# Design review of a nanobody against a Weeksellaceae LytR/AlgR response regulator

The target was a LytR/AlgR family response regulator transcription factor from Weeksellaceae, possibly a single domain of it.

Target sequence: MHNGYDEIIYIEAQGDYLKIVTKAGSYITLATLKSMENALVKTKLIKVQRSFIINTSFVRAINGNMIELDNGKSISISVNKKEELFRFLGLKQ

Starting nanobody (VHH): QVQLVESGGGLVQAGDSLRLSCAASGRTLSDYTVGWFRQALGKEREFVAVINGGRPLVYYTDSVKGRFTISRDNAKNTVYLQMNSLKPEDTAVYYCARGPRPDNRLDTKTDYYGYWGQGTQVTVSS

Here is the predicted structure of the unmutated complex.
Amino acid sequence: MHNGYDEIIYIEAQGDYLKIVTKAGSYITLATLKSMENALVKTKLIKVQRSFIINTSFVRAINGNMIELDNGKSISISVNKKEELFRFLGLKQ
Amino acid sequence: QVQLVESGGGLVQAGDSLRLSCAASGRTLSDYTVGWFRQALGKEREFVAVINGGRPLVYYTDSVKGRFTISRDNAKNTVYLQMNSLKPEDTAVYYCARGPRPDNRLDTKTDYYGYWGQGTQVTVSS
């Protein structure tokens, strides 16, 4: 079952709007990252820093504090989000 | 030159356990990312589990979480995949693969890996 969020690879804050990047392309919407984060509760999309929400279904690789997504986008994980993201992904030490 | 050899496959019943081994000759597996992949008949090779070479992190595809455990024994130059609670859906040829360079990268895609074993068959009957 899909609710429309499964195709989103990542969301980037750009000033007063959000860039939504999907498998099919990208678009812009007038919204805050906070409001989008609230709408995405209980989804596989998680905020990893001030300006980025990622879809964890599209994580290709993790190297140190860097995440690479299936479309080649690399995003650094903020220090205070690293443990939360790793627990969410099921990564173990 | 490194060569990887998988072993430990076989025919088992649903609910059984198997332990696969990935042994390297020549060069060490320590400090390298090692992944397990599997390929069922008629399907593309898919990611199962990965361990990096540093302070190790491990990661699993969703369908095996809680059932499979990847581990490394550097003294034996071997990586293991412990497979518990096996299901018919786990039937596949299992491959181990090593990354091309020492690094901490956890990578779930086949094109990262530079060296591959020839595979070991796991068959789970109901």
């Amino acid at each position: 079952m899909h609710n429309g969020y499964d195709e989103i690879i990542y969301i980037e804050a750009q000033g007063d709007y959000l860039k939504i990047v999907t498998k099919a392309g990208s678009y812009i919407t007038l919204a805050t990252l906070k409001s989008m984060e609230n709408a995405l509760v209980k989804t596989k999309l998680i905020k990893v820093q001030r300006s980025f929400i990622i879809n964890t279904s599209f994580v290709r690789a993790i190297n140190g504090n860097m995440i690479e997504l299936d479309n080649g986008k690399s995003i650094s994980i903020s220090v205070n989000k690293k443990e939360e993201l790793f627990r969410f992904l099921g990564l173990k030490q | 030159q490194v060569q990887l050899v998988e072993s430990g496959g076989g025919l088992v019943q649903a609910g059984d356990s198997l332990r696969l081994s990935c042994a390297a000759s020549g060069r060490t597996l320590s400090d390298y990312t090692v992944g397990w992949f599997r390929q069922a008949l008629g399907k593309e090779r898919e990611f199962v589990a990965v361990i990096n070479g540093g302070r190790p992190l491990v990661y699993y595809t969703d369908s095996v979480k809680g059932r499979f455990t990847i581990s490394r024994d550097n003294a034996k130059n071997t990586v293991y995949l412990q497979m518990n609670s096996l299901k018919p859906e786990d039937t596949a040829v299992y491959y181990c693969a090593r990354g091309p360079r020492p690094d901490n990268r956890l990578d779930t895609k086949t094109d990262y890996y530079g060296y591959w074993g020839q595979g070991t068959q796991v068959t789970v009957s109901s």

The site comprised target strand residues Arg60 to Asn63 and Glu68, loop residue Asp70, and a C-terminal patch of helical Phe86 and Leu89 followed by loop residues Leu91 to Gln93. The starting nanobody met the strands through CDR3 and the patch mainly through CDR2. Numbering is sequential along each chain and follows no antibody scheme.

All structures and binding effects described here were computed, and none was measured. Each step mutated the best design so far, called the parent.

1. The predicted interaction between the target and the Arg105Tyr/Thr108Pro variant suffered greatly. In the parent's CDR3, Arg105 formed a salt bridge with target Glu68 and lay against Ala61 and Asn63, while Thr108 hydrogen-bonded to the backbone of target Arg60. Tyrosine lacks the charge and proline the backbone NH, but the variant could not be placed reliably, so the cause remained open.

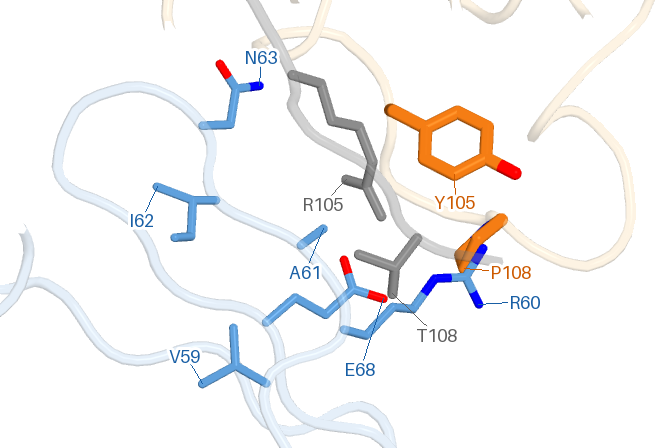
Arg105Tyr/Thr108Pro overlaid on the parent's pose, with old side chains gray, new ones orange, and target residues, including Arg60, Ala61 and Glu68, blue. Only one of the repeated predictions is pictured each time, with dashes for its possible hydrogen bonds; a bond that most other predictions lack is treated as absent in the text.

2. Introduced into the parent, Arg105Tyr/Asp107Ser produced a large loss in predicted binding. Binder Asp107 had paired with target Arg60 and touched Ala61, so the two mutations removed the charges facing both Glu68 and Arg60. That may have been too costly in this version of the loop, although no dependable complex emerged to confirm it.

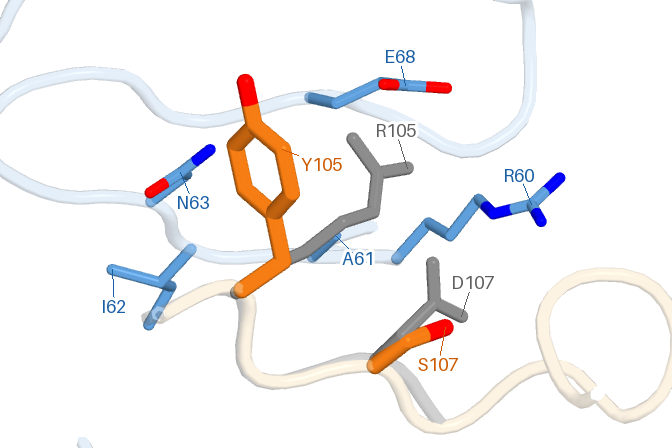
Arg105Tyr/Asp107Ser overlaid on the parent's pose beside target Arg60, Ala61 and Glu68.

3. Val58Thr/Lys109Glu sharply reduced modelled binding relative to the parent. Val58 in CDR2 had rested against target Lys92 and shared a backbone hydrogen bond with it, while Lys109 in CDR3 paired with target Asp70. Glutamate facing aspartate would plausibly be repelled, but the charge reversal was not tested alone.

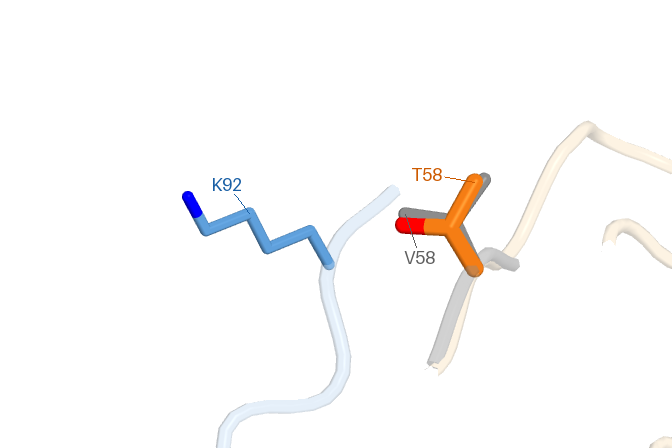
Val58Thr overlaid on the parent's pose beside target Lys92.

4. The binder with Asp31Asn/Arg105Tyr/Asp107Ser was a far weaker predicted hit than the parent. Asp31 in CDR1 had made no persistent target contact, and neutralizing it did not rescue the pair from step 2.

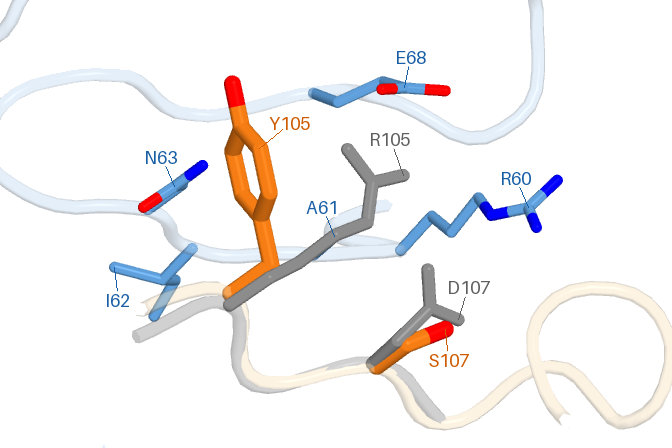
Arg105Tyr/Asp107Ser superimposed on the parent near target Arg60, Asn63 and Glu68.

5. In the computational screen, Leu29Phe/Arg105Tyr/Thr108Pro was predicted to weaken binding severely. Leu29 in CDR1 had no lasting contact with the target either, and a larger hydrophobic residue there did not offset the mutations from step 1.

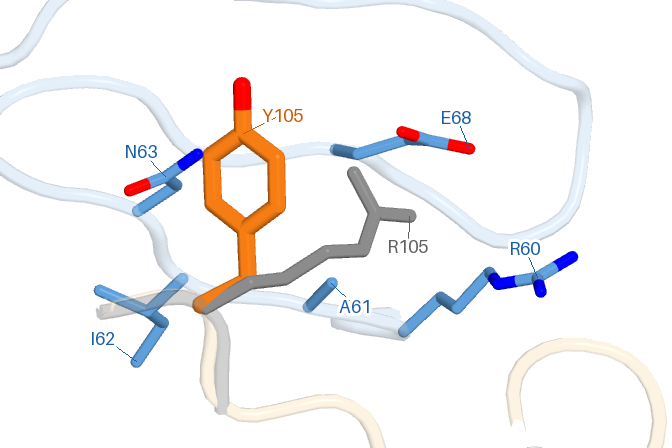
Arg105Tyr superimposed on the parent near target Ala61, Asn63 and Glu68.

6. The modelled interaction with the Arg105Lys/Asp107Asn variant suffered heavily. Lysine kept the charge that had faced target Glu68, with a shorter reach, while asparagine kept aspartate's shape without the charge that had attracted target Arg60. Conservative as both mutations looked, no convincing binding geometry was found.

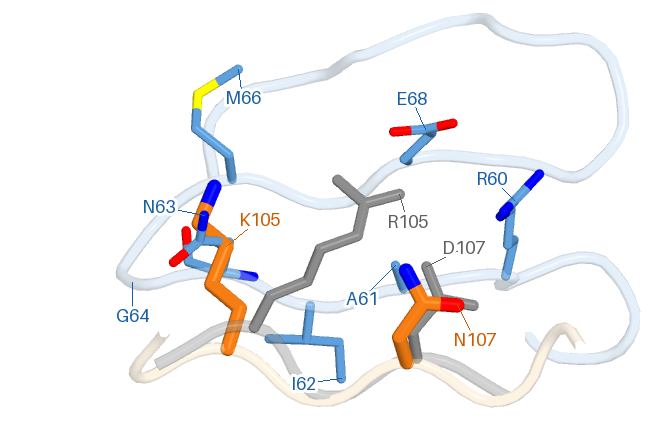
Arg105Lys/Asp107Asn overlaid on the parent's pose beside target Arg60, Asn63 and Glu68.

7. Introducing Pro56Gln/Arg105Lys produced a large loss in computed binding. Pro56 in CDR2 had only grazed target Lys92 and Gln93. Losing its ring may have loosened the loop, or lysine may have covered target Ala61 and Asn63 less well than arginine's flat guanidinium group.

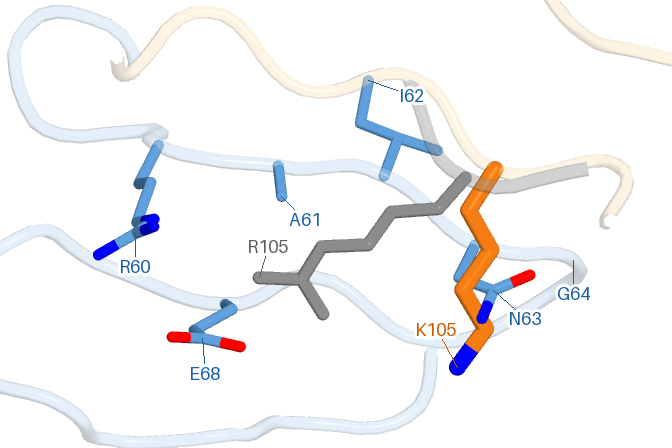
Arg105Lys superimposed on the parent near target Ala61, Asn63 and Glu68.

8. Arg55Phe/Arg105Leu greatly reduced predicted binding. Arg55 in CDR2 had made only glancing contact with target Gln93, whereas binder Arg105 had paired with Glu68. Leucine offered nothing polar to that partly polar surface, a possible cost that could not be separated from the CDR2 mutation.

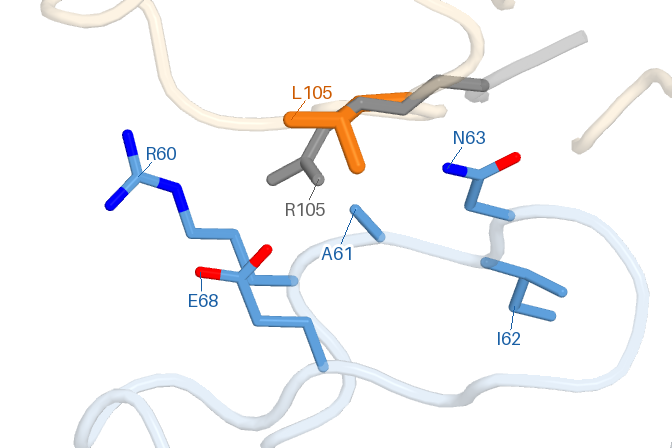
Arg105Leu beside target Ala61, Asn63 and Glu68.

9. The binder with Leu57Pro/Asp107Gly/Lys109Ile was a much weaker hit in the predictions. Leu57 in CDR2 had leaned on target Phe86 and Gln93, and the other two residues had formed salt bridges with target Arg60 and Asp70. Besides the loss of those charges, proline and glycine may have altered the shapes of both loops.

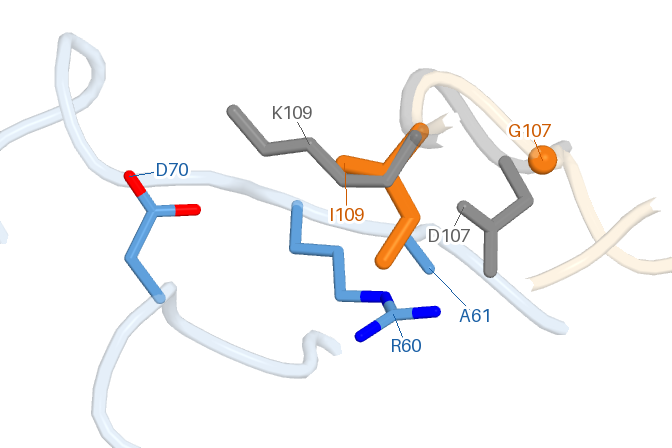
Asp107Gly/Lys109Ile overlaid on the parent's pose beside target Arg60, Ala61 and Asp70.

10. Leu57Phe/Arg105Tyr/Asp111Tyr was predicted to weaken binding drastically. Asp111 in CDR3 had been another charged partner of target Arg60. The aromatic replacements removed charges facing Arg60 and Glu68 and added bulk near target Phe86, but without a trustworthy model the loss could not be assigned.

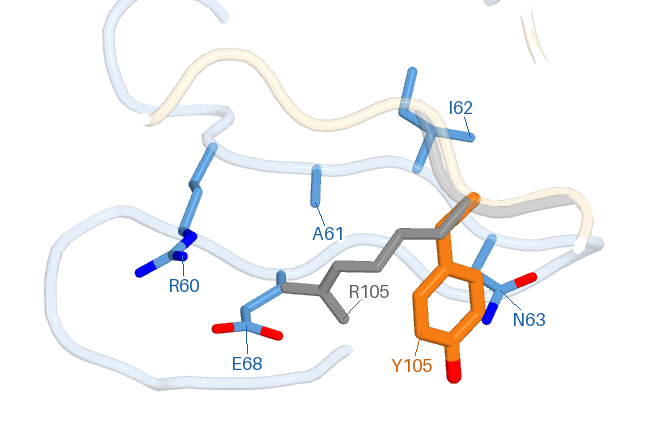
Arg105Tyr superimposed on the parent near target Ala61, Asn63 and Glu68.

11. The computed interaction with the Pro56Ser/Val58Trp/Asp107Trp variant suffered badly. Binder Pro56 and Val58 had sat by target Lys92, and Asp107 against target Arg60 and Ala61. Tryptophan may have been too large where the two backbones ran so close together.

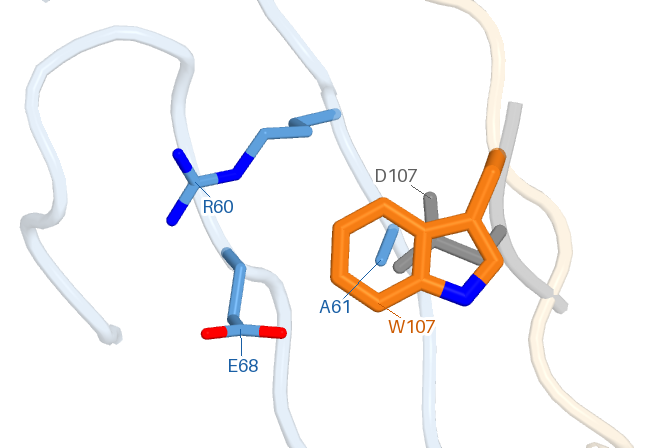
Asp107Trp beside target Arg60, Ala61 and Glu68.

12. In the parent, Val58Thr/Asp107Gly produced a steep loss in predicted binding. Threonine put a hydroxyl where valine had touched target Lys92, and glycine removed the side chain that met target Arg60 and Ala61. Both had appeared in earlier losses, always with other mutations, so neither could be blamed individually.

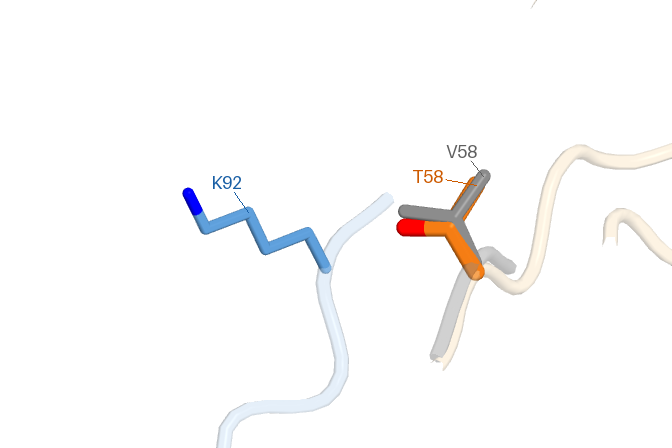
Val58Thr superimposed on the parent near target Lys92.

13. Asp107Ser/Thr108Pro improved predicted binding, and the variant became the parent. Ser107 replaced the salt bridge to target Arg60 with a hydrogen bond to its backbone and stayed against Ala61. Pro108 gave up threonine's hydrogen bonds to Arg60 and settled against target Leu91, a suitable partner for its nonpolar ring. The nanobody shifted: framework Phe47 reached target Leu91 and CDR2 Tyr59 gained Phe86 and Lys92, while binder Leu57 and Val58 lost their packing. Both mutations had appeared in losses alongside Arg105Tyr, which suggested that their value depended on their neighbors.

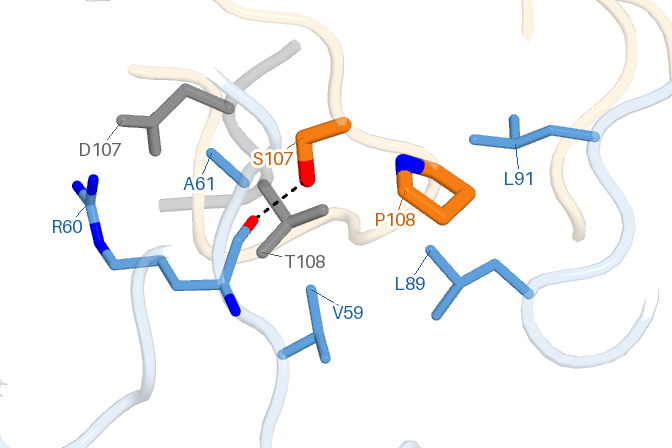
Asp107Ser/Thr108Pro beside target Arg60, Ala61 and Leu91.

14. The binder with Tyr59Asp/Leu106Phe/Lys109His was a far weaker predicted hit than the new parent. Tyr59 had spanned target Phe86 and Leu91 to Gln93, Leu106 had shared a backbone hydrogen bond with target Ile62, and Lys109 had paired with target Asp70. Aspartate probably suited the partly hydrophobic patch poorly, and largely neutral histidine was an unlikely substitute in a salt bridge.

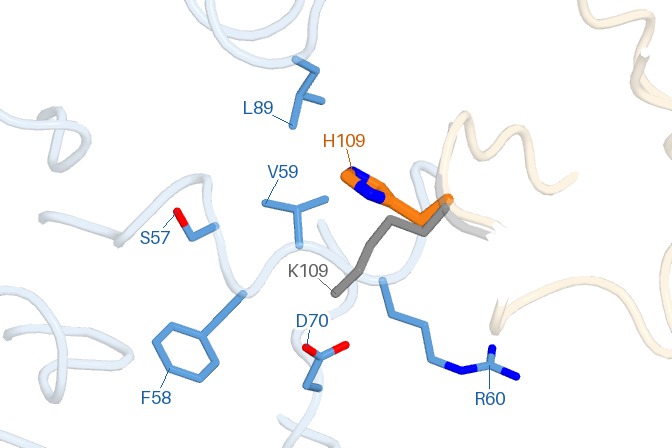
Lys109His overlaid on the parent's pose beside target Ser57, Val59 and Asp70.

15. Leu106Arg/Ser107Gly was predicted to weaken binding greatly. Glycine removed the serine side chain beside target Arg60 and Ala61 and may have made CDR3 too flexible. Binder Leu106 had engaged target Ile62 through its backbone, so the contacts did not explain any effect of arginine.

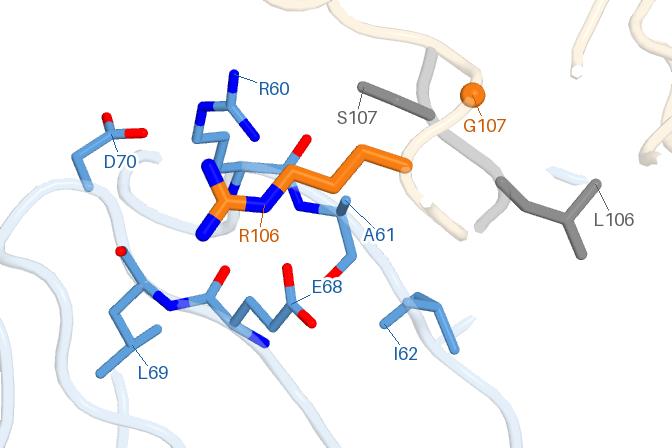
Leu106Arg/Ser107Gly superimposed on the parent near target Arg60, Ala61 and Ile62.

16. The modelled interaction with the Leu106Phe/Pro108Asn variant suffered severely. Asparagine replaced the rigid ring against target Leu91 with a more flexible, polar residue, plausibly costing both packing and loop shape. Phenylalanine, also present in step 14, might have disturbed the backbone pairing with target Ile62.

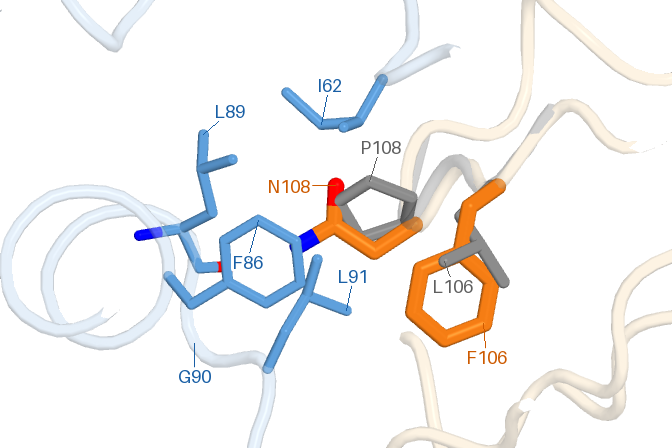
Leu106Phe/Pro108Asn overlaid on the parent's pose beside target Ile62, Phe86 and Leu91.

17. Introduced into the parent, Pro108Lys/Tyr112Asn produced a large loss in computed binding. Pro108 had contacted target Leu91, and Tyr112 in CDR3 had lain against target Arg60 and Ala61. Replacing both rings with polar side chains probably sacrificed packing on both parts of the site.

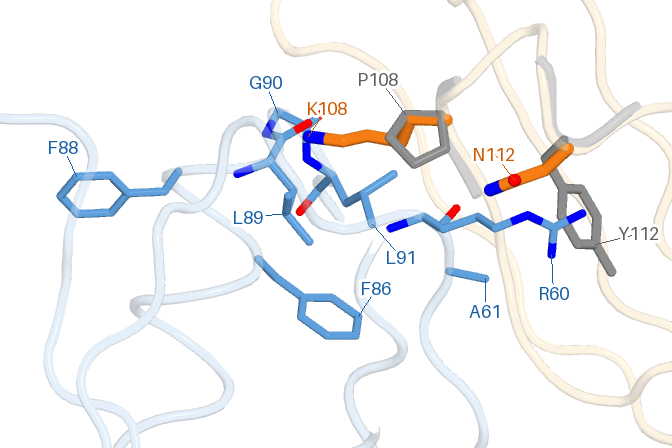
Pro108Lys/Tyr112Asn superimposed on the parent near target Arg60, Ala61 and Leu91.

18. Asp31Asn/Arg105Tyr/Gly114Asp improved predicted binding and was carried forward. Tyr105 lost the salt bridge to target Glu68 but still rested on Ala61, Asn63 and Glu68, and added Ile62, as befits a flat ring lying along a strand. Binder Arg101 took over the pairing with Glu68, while positions 31 and 114 had no stable target contact before or after. The Ser107/Pro108 loop may have accommodated tyrosine where earlier versions had not, although none of the three mutations could be credited alone.

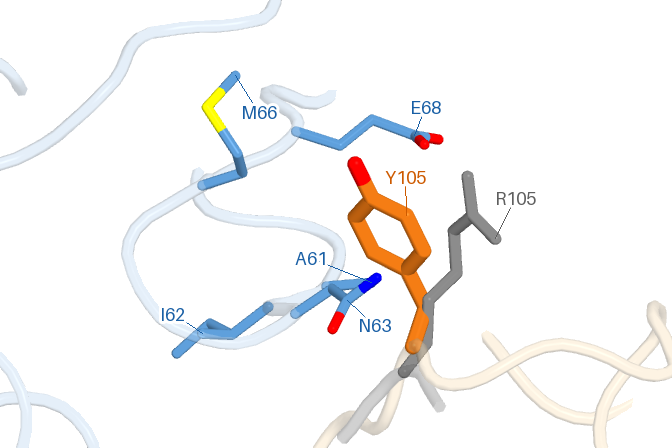
Arg105Tyr beside target Ala61, Ile62, Asn63 and Glu68.

The best design overall came from step 18 and carried Asp31Asn/Arg105Tyr/Asp107Ser/Thr108Pro/Gly114Asp. It was predicted to bind far better than the starting nanobody, with moderate confidence in the modelled interface.

Final sequence: QVQLVESGGGLVQAGDSLRLSCAASGRTLSNYTVGWFRQALGKEREFVAVINGGRPLVYYTDSVKGRFTISRDNAKNTVYLQMNSLKPEDTAVYYCARGPRPDNYLSPKTDYYDYWGQGTQVTVSS

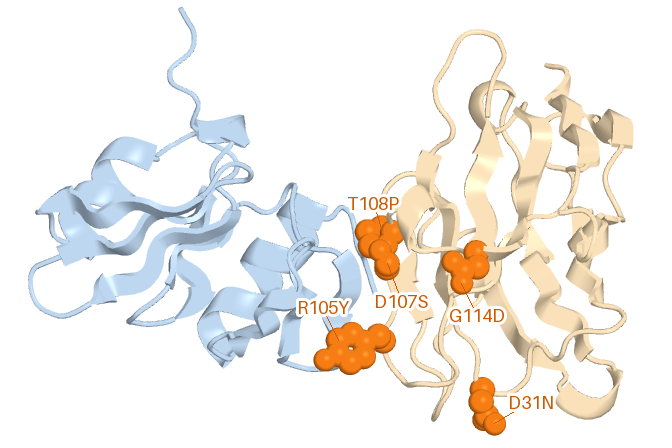
The final complex, with the target pale blue, the binder pale orange, and side chains that differ from the start as orange spheres.

Along the target's strands, the predictions favored backbone pairing of binder Leu106 with Ile62, a small hydrogen-bonding residue at 107 beside the Arg60 backbone, and aromatic rings at 105 and 112 around Ala61. They also favored positive partners for target Glu68 and Asp70, supplied by Arg101 and Lys109, with the lysine also bonding to the backbone of target Ser57 and Val59.

At the C-terminal patch, the favored binder gathered the rings of Phe47, Tyr59 and Pro108 around target Leu91, while framework Tyr60 and Lys65 hydrogen-bonded to the backbone of target Lys92 and Gln93, respectively.

The predictions disfavored variants with aspartate at binder position 59, larger residues at 106, glycine or tryptophan at 107, polar replacements for Pro108 or Tyr112, or loss of the positive charge at 109. Because every step combined mutations, these cautions apply most firmly to the combinations tested. Tyr105, in particular, appeared in a favored design only when Ser107 and Pro108 were both present.